# Reshaping a minibinder against a phage tail fiber protein

The starting design is a 65-residue, three-helix minibinder that rests against a tail fiber protein from an unclassified Vequintavirinae phage.

Target sequence: MSYFFSPETGTFLPGELRDMYEGAGSWPLDSFLISDDIYQAYSITPPPDKKLGAGDDGMPAWVDKEEKSSEELEYLAIKRVGKETDRALKELQVIQISVELGEPEQGDEQRILELKRYINTLRKINRQPAYPAKIIWPEYP

Starting design: SERLRERAEKVLERLIELAEFANEYRNGDEDAEEIAEKYGMDYEEADEQFEEAMKEFKELLKELE

The two are predicted to dock like this:
């Protein structure tokens, strides 16, 4: 399989899919063929706070992510709180239906407590001293 | 046949999706966990699925010749 790199977009593109990308008008004009060794070196999870981009020589490199404003960071935090709260509420709701029907299962009471504590931690996420710049997220129980 | 062509088109669409996932995961400003949630898989899973789908796509193209 052959891979191209576009310094402008900071992306790898499979050569076998070139016709499809060109048909959609999305094949970057600055794309060039790279060695498989270079592709493999950057086909991993980026280091923390880094993203794939172009180095000074136009080759793949780990570059700093664009700095986000406090407003953007707070928006993302609120979005994540909402999503994780909904996830926990959906699981909690299912368990509560079984309890309301008089059909609880072993461990339900403990699971309800865990989910409620998770939700309550999320509700207070903005009280962390480094919020929204640095947030310690609870793990889903 | 028409059945083979329809299959090749579905596999190609899947390949594009997986390539887009891999690029968002590597070069996006978004959190890697958020990207994995959007696509419902982690990076290793997507990489394996891409390799398998590419092999299938190449085989289908040979049969359509």
């Amino acid at each position: 399989m052959s891979y191209f790199f576009s310094p402008e977009t900071g992306t790898f593109l499979p050569g076998e899919l070139r016709d499809m990308y060109e048909g959609a008008g999305s094949w970057p004009l600055d794309s060039f063929l790279i060695s498989d060794d270079i592709y493999q070196a950057y086909s991993i999870t980026p280091p923390p706070d880094k993203k794939l981009g172009a180095g000074d020589d136009g080759m793949p490199a780990w570059v700093d992510k664009e700095e986000k404003s406090s407003e953007e960071l707070e928006y993302l935090a609120i979005k994540r709180v909402g999503k994780e709260t909904d996830r926990a509420l959906k699981e909690l709701q299912v368990i509560q239906i079984s309890v309301e029907l008089g059909e609880p299962e072993q461990g339900d009471e403990q699971r309800i407590l865990e989910l409620k504590r998770y939700i309550n931690t999320l509700r207070k996420i903005n009280r962390q001293p480094a919020y929204p710049a640095k947030i310690i997220w609870p793990e889903y129980p | 046949s028409e059945r083979l062509r329809e299959r090749a088109e579905k596999v190609l669409e899947r390949l594009i999706e997986l390539a887009e996932f891999a690029n968002e995961y590597r070069n996006g400003d978004e959190d890697a966990e958020e990207i994995a949630e959007k696509y419902g898989m982690d990076y290793e899973e997507a990489d394996e699925q891409f390799e398998e789908a590419m092999k299938e796509f190449k085989e289908l193209l040979k049969e359509l010749e």

The binder's first helix lies across target P14, L17, M20 and Y21. Near its end, binder N23, R26 and N27 hydrogen-bond to the target's backbone. The following loop meets target lysines, the second helix forms salt bridges, and the third reaches target M1, E16 and S43.

All structures and binding effects here are computed rather than measured. Each trial changes the best design so far, called the parent. Residues belong to the binder unless marked as the target's.

## The first helix and its neighbours

Trial 1. Relative to the starting design, would E20D be expected to raise or lower binding?

Prediction: Raise it, most likely, and this variant becomes the parent. Neither side chain at this first-helix position holds a lasting contact with the target. Y43 newly leans on target I44, and E37 no longer sits near the like charge of target E84, so the benefit may be indirect.

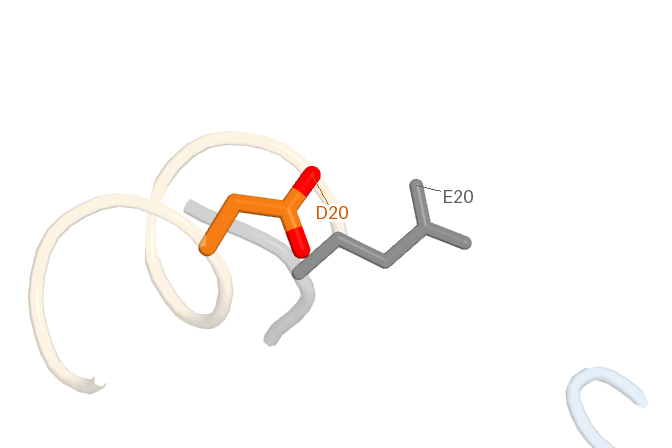
E20D, with the old side chain gray and the new orange; target residues, blue in close-ups, are too distant to appear here. Only one of the repeated predictions is pictured each time, with dashes for its possible hydrogen bonds; only those that persist from model to model count as bonds in the text.

Trial 2. Should the N27R variant bind worse than the parent?

Prediction: Yes, far worse. N27 hydrogen-bonds to the backbone of target T9 and G10 and nestles against target L52, whereas arginine only grazes the area. D29 also loses its salt bridge to target K51. A short amide probably fits this backbone as a long, charged side chain cannot.

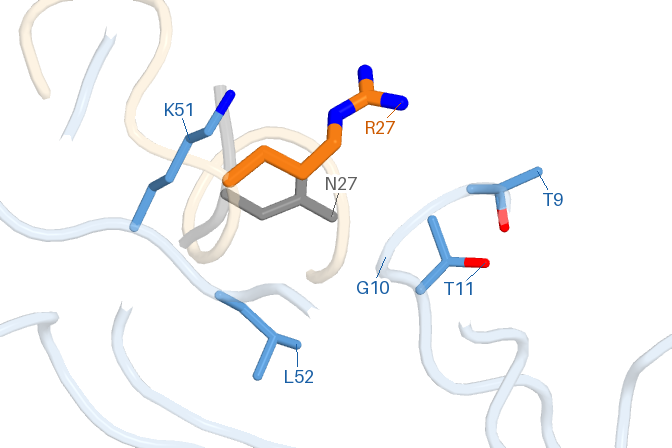
N27R near target T9, G10 and L52, with the old binder laid onto the new pose.

Trial 3. True or false: Y25T+R26M+D29W would outperform the parent.

Prediction: False, it would fall far short. T25 gives up tyrosine's hydrogen bond to target T45 and its packing against target T45 and P46. In the loop, W29 loses the salt bridge to target K51. M26 preserves the contacts with target F12 and L52, though the three effects cannot be separated.

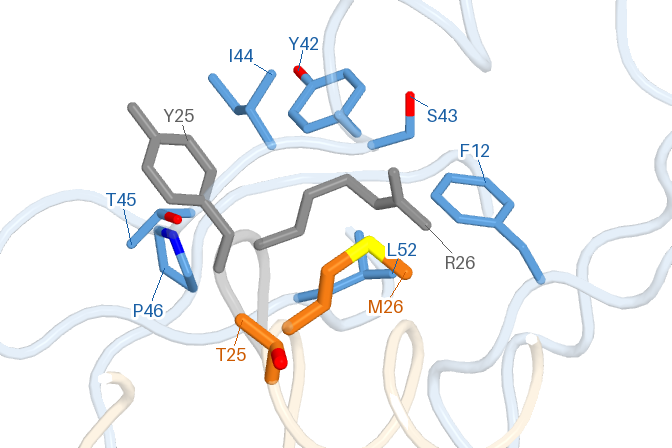
R26M and Y25T beside target F12, T45, P46 and L52.

Trial 4. Does R26E+M54R cost anything in binding?

Prediction: Yes, a great deal. In the parent, R26 lies against target F12 and L52, and third-helix M54 against target M1, E16 and L17. The variant cannot be placed reliably, so its contacts are unknown. Either the reversed charge or the newly charged packing residue could be responsible.

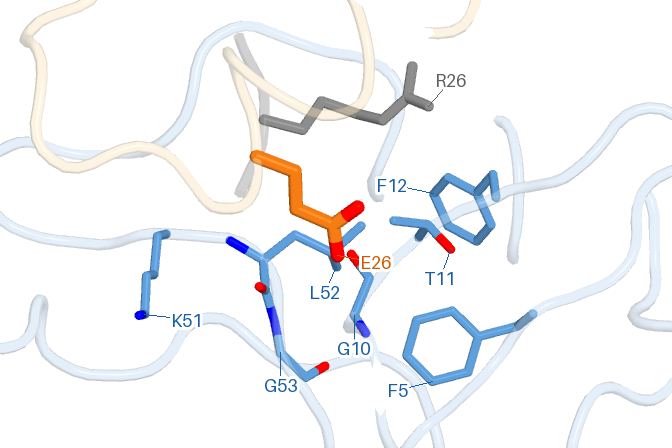
R26E laid onto the earlier design's pose, near target F12, K51 and L52.

Trial 5. Does N23V+D31E represent an improvement in binding?

Prediction: No, a large regression. Valine still touches target T11 but lacks the amide that bonds to the backbone of target F12, and several N27 contacts disappear too. In the loop, E31 trades a salt bridge with target K65 for a place near the negative target D49. Both changes may hurt.

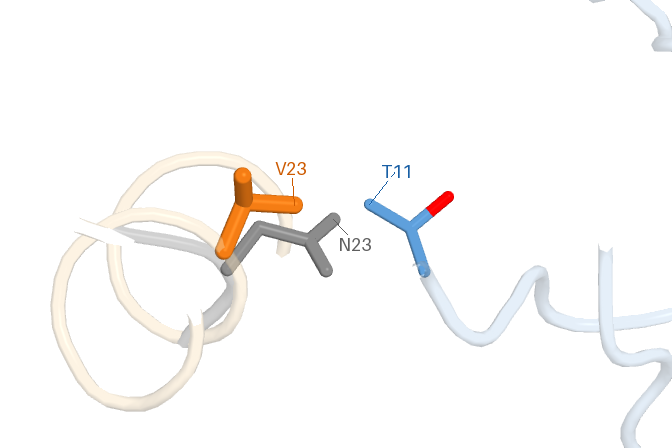
N23V beside target T11, with the old binder laid onto the new pose.

## Around the loop

Trial 6. Is binding diminished in the R26K+E30R+K58H variant?

Prediction: Yes, diminished. K26 keeps hold of target L52 and bonds to the backbone of target Y42, but leaves target F12. R30 loses the backbone hydrogen bond to target K65. On the third helix, H58 offers target E16 a hydrogen bond in place of a salt bridge.

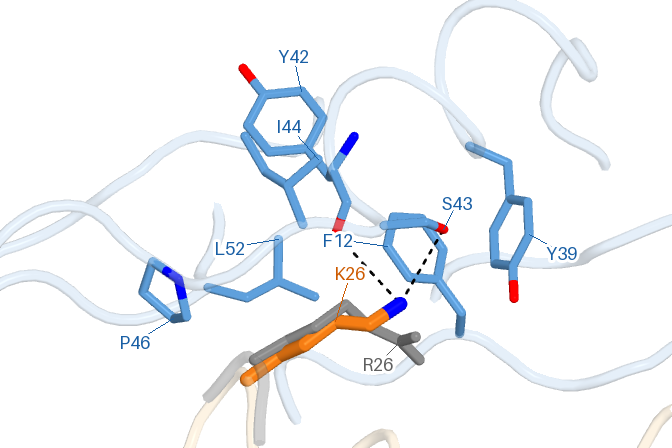
R26K among target F12, Y42 and L52.

Trial 7. Would D29S+D31Q+A32M be expected to raise or lower binding?

Prediction: Lower it, most likely. Neutralizing the two loop aspartates removes salt bridges to target K51 and K65. M32, on the second helix, gains packing against target T45 and P46, apparently too little to compensate.

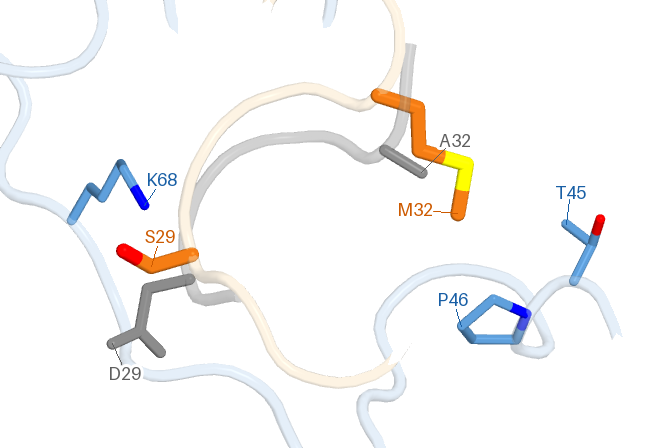
D29S and A32M near target T45, P46 and K68, with the old binder laid onto the new pose.

Trial 8. Should R26L+G28W+E30Y bind worse than the parent?

Prediction: Yes, much worse, with no dependable bound arrangement. The parent's R26 and E30 use their backbones to bond to target L52 and K65, while G28 only skims the surface. Two bulky rings might distort this turn, although losing arginine could also matter.

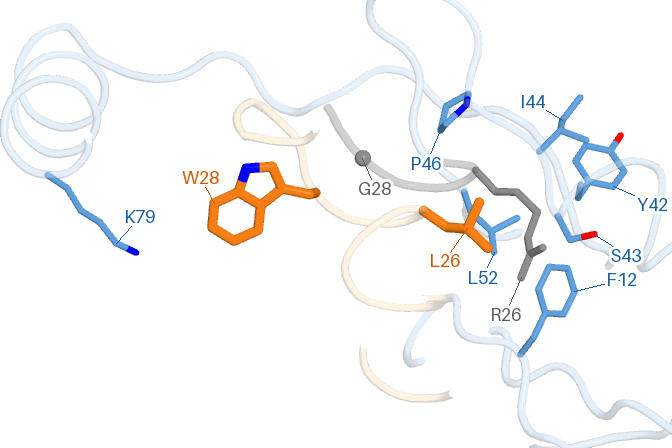
R26L and G28W with target F12, P46, L52 and K79.

## Along the first helix and into the loop

Trial 9. True or false: L12G+E17Q would outperform the parent.

Prediction: True, by a wide margin, and both changes carry forward. G12 largely gives up leucine's contact with target M20, and position 17 has no stable partner before or after. Elsewhere, R26, F57 and K58 gain packing against target S43, L17 and E16, respectively, while F50 leaves target L17. The binder may settle differently, but the changed residues' own contacts do not explain the gain.

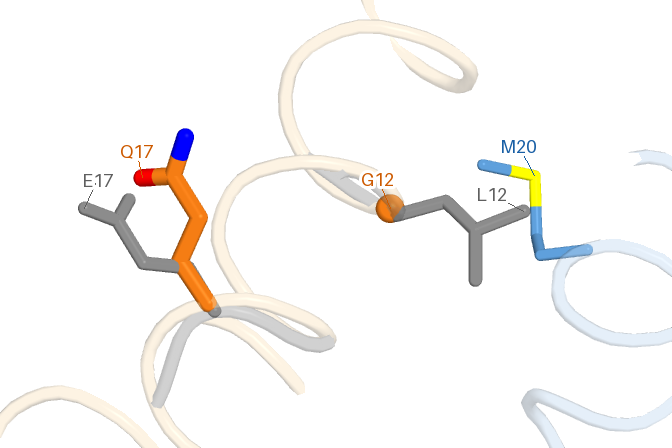
L12G and E17Q with target M20, the old binder laid onto the new pose.

Trial 10. Does I16V cost anything in binding?

Prediction: No, binding roughly holds, and the parent stays. Isoleucine touches target M20 and Y21, while the shorter valine keeps only the latter. F50 regains target L17. Losing a single carbon seems tolerable on this hydrophobic patch.

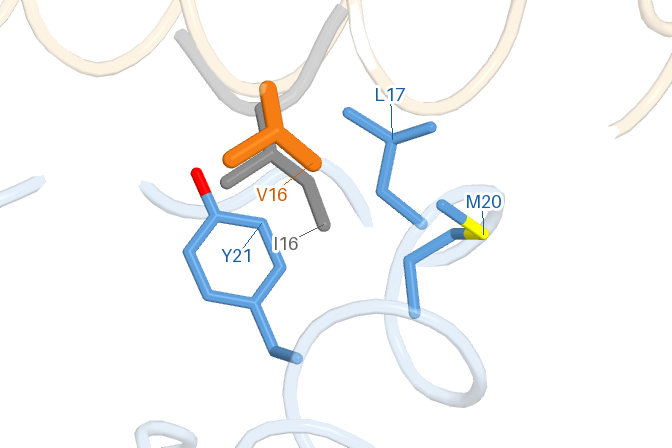
I16V facing target L17, M20 and Y21.

Trial 11. Does N23L represent an improvement in binding?

Prediction: No, a severe regression, and the binder's position becomes uncertain. Leucine is close to asparagine in size, but its side chain cannot hydrogen-bond to the backbone of target F12. This lone change suggests that the polar amide matters, consistent with the valine variant.

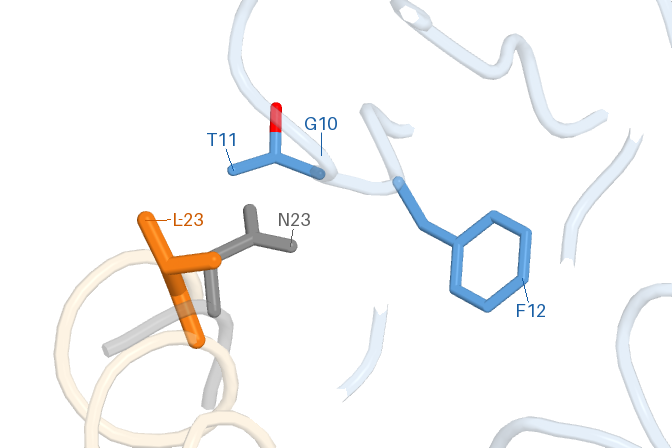
N23L beside target G10, T11 and F12.

Trial 12. Is binding diminished in the E9R+E30G+D31E variant?

Prediction: No, it is about level, so the parent is retained. Position 9 merely brushes target M20 either way. G30 keeps the hydrogen bond to target K65, which comes from the binder's backbone, and E31 gains a salt bridge to target K68 without evident net benefit.

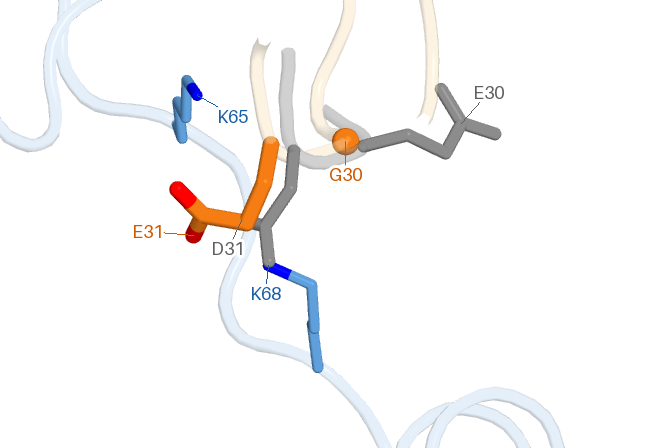
E30G and D31E near target K65 and K68.

Trial 13. Would I16A be expected to raise or lower binding?

Prediction: Lower it, most likely. Alanine scarcely reaches target M20 and Y21, both of which isoleucine presses against. Since valine is tolerated, the position appears to need enough nonpolar bulk to reach at least the target's tyrosine.

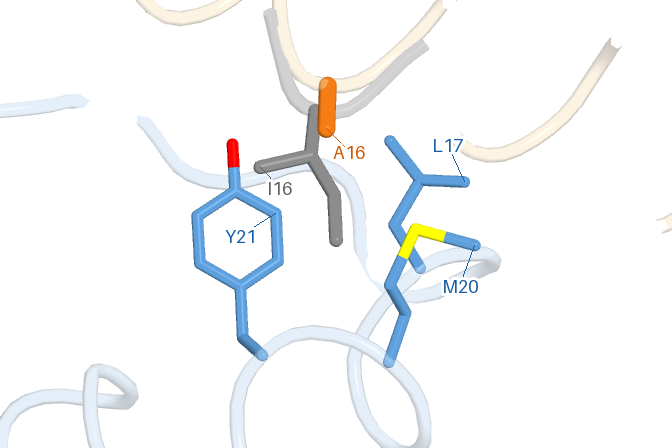
I16A opposite target L17, M20 and Y21.

## The third helix and the target's backbone

Trial 14. Should N27R+K58M bind worse than the parent?

Prediction: Yes, worse. R27 rests on target T11 but again forfeits the backbone bonds to target T9 and G10. M58 stays against target E16 without the salt bridge. The earlier N27R result makes arginine the likelier cause.

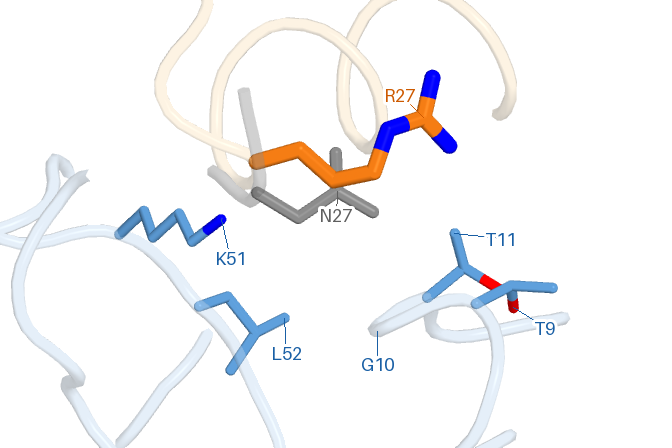
N27R alongside target T9, G10 and T11.

Trial 15. True or false: A19M+Y43F+D47R would outperform the parent.

Prediction: True, and it becomes the new parent. First-helix M19 packs against target P14, which alanine hardly reaches. On the third helix, F43 loses tyrosine's hydrogen bond to target S43 and lies against target I44 and T45. R47 reaches target I44, where aspartate has no steady contact. Broader packing plausibly helps, but no single change can be credited.

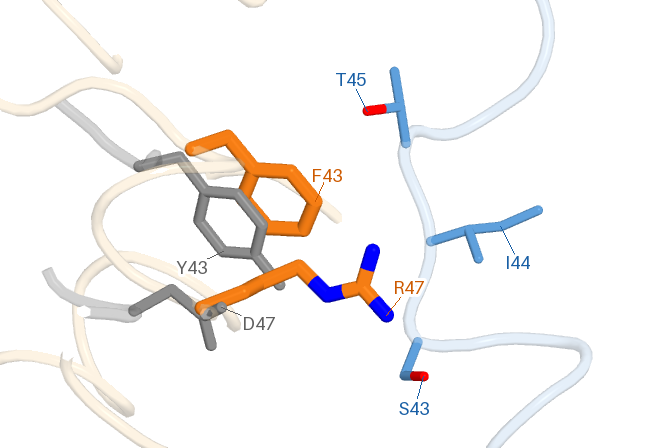
Y43F and D47R beside target S43, I44 and T45.

Trial 16. Does K58M cost anything in binding?

Prediction: No appreciable cost or gain, so the parent keeps K58. Methionine still lies against target E16 but drops the salt bridge and the contact with target M1. That charge pair appears dispensable, which also points to N27R as the problem in trial 14.

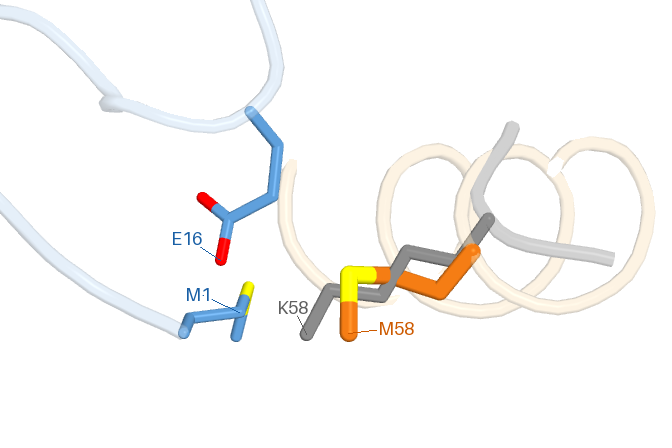
K58M next to target M1 and E16.

Trial 17. Does N23W+D31Y+A32W represent an improvement in binding?

Prediction: No, a large regression. W23 hydrogen-bonds to target T9 and T11 but loses the bond to target F12, while R26 also slips off that residue. Y31 finds target L76, and W32 has no consistent partner. The big ring at 23 may disturb its neighbours, though its effect is not isolated.

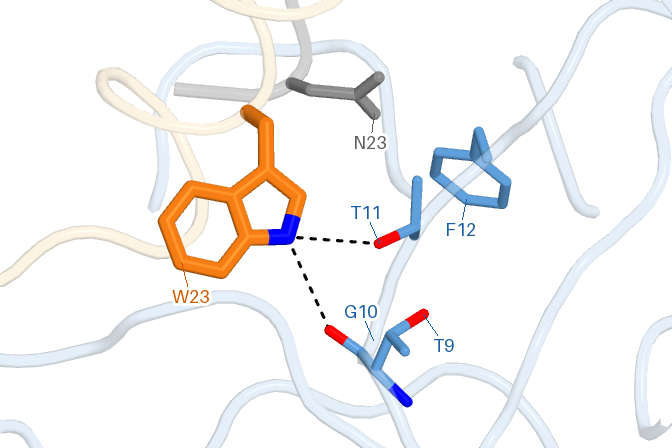
N23W among target T9, G10, T11 and F12.

## Around the target's S43 to P46 loop

Trial 18. Is binding diminished in the E9V+R47K variant?

Prediction: No, it is essentially unchanged, and the parent stands. V9, like glutamate, only grazes target M20. K47 exchanges contact with target I44 for packing and a backbone hydrogen bond at target S43, suggesting that either long, basic side chain can serve.

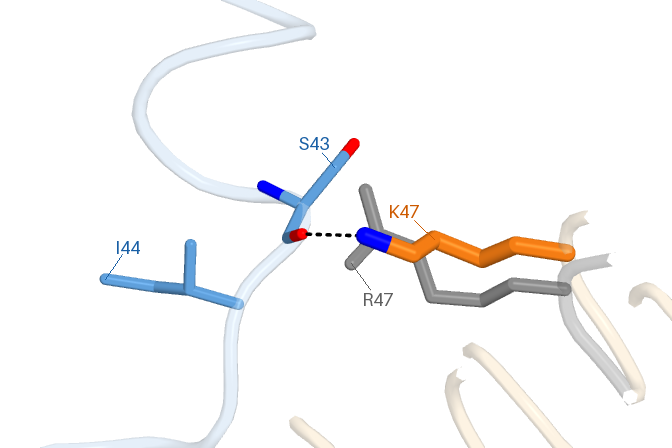
R47K beside target S43 and I44.

Trial 19. Would Y25W+E30Y be expected to raise or lower binding?

Prediction: Lower it, and sharply. W25 hydrogen-bonds to target T45 but loses tyrosine's packing against target T45 and P46. Y30 touches target L76 and no longer makes the backbone bond to target K65. Either larger side chain may unseat this end of the binder.

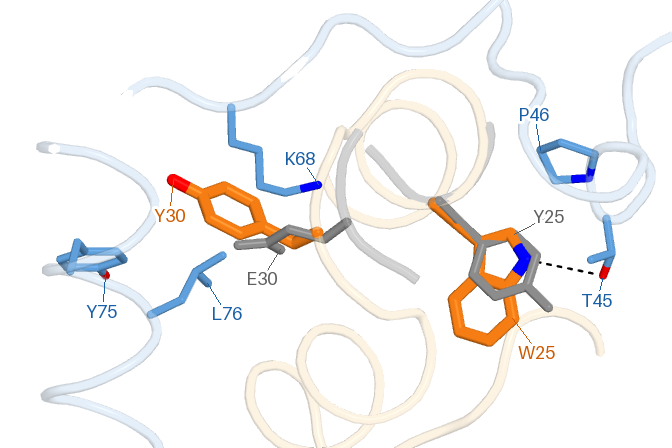
E30Y and Y25W with target T45, P46 and L76.

## The whole interface

The best design comes from trial 15 and carries L12G+E17Q+A19M+E20D+Y43F+D47R. It is predicted to bind far better than the start, with a confidently modelled interface.

Final design: SERLRERAEKVGERLIQLMDFANEYRNGDEDAEEIAEKYGMDFEEAREQFEEAMKEFKELLKELE

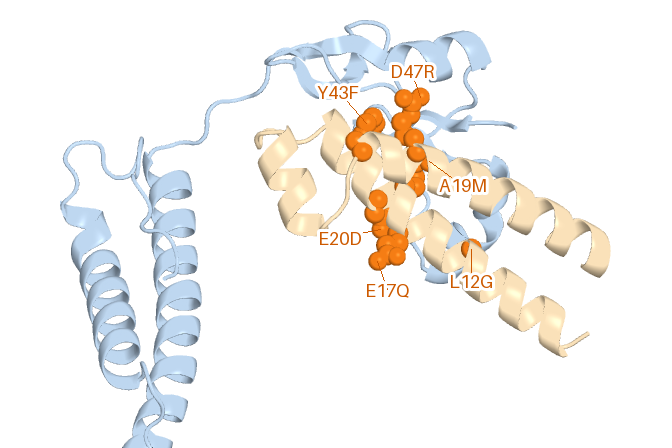
The final complex, with the target pale blue, the binder pale orange and side chains that differ from the start as orange spheres.

The predictions favor short amides at binder positions 23 and 27, where they bond to the backbone of target T9, G10 and F12. They also favor keeping Y25 against target T45 and P46, R26 against target F12 and L52, and an acidic D29 near target K51, although these three are tested only in combinations.

Around that core, the preferred designs have isoleucine or valine at 16 and combine M19, F43 and a long, basic residue at 47 for wider packing. G12 with Q17, and D20, seem to help indirectly, while positions 9 and 58 allow some variety. For predicted binding, avoid hydrophobic replacements at 23, arginine at 27 and alanine at 16, and be wary of adding bulky aromatic rings in or beside the binder's first loop.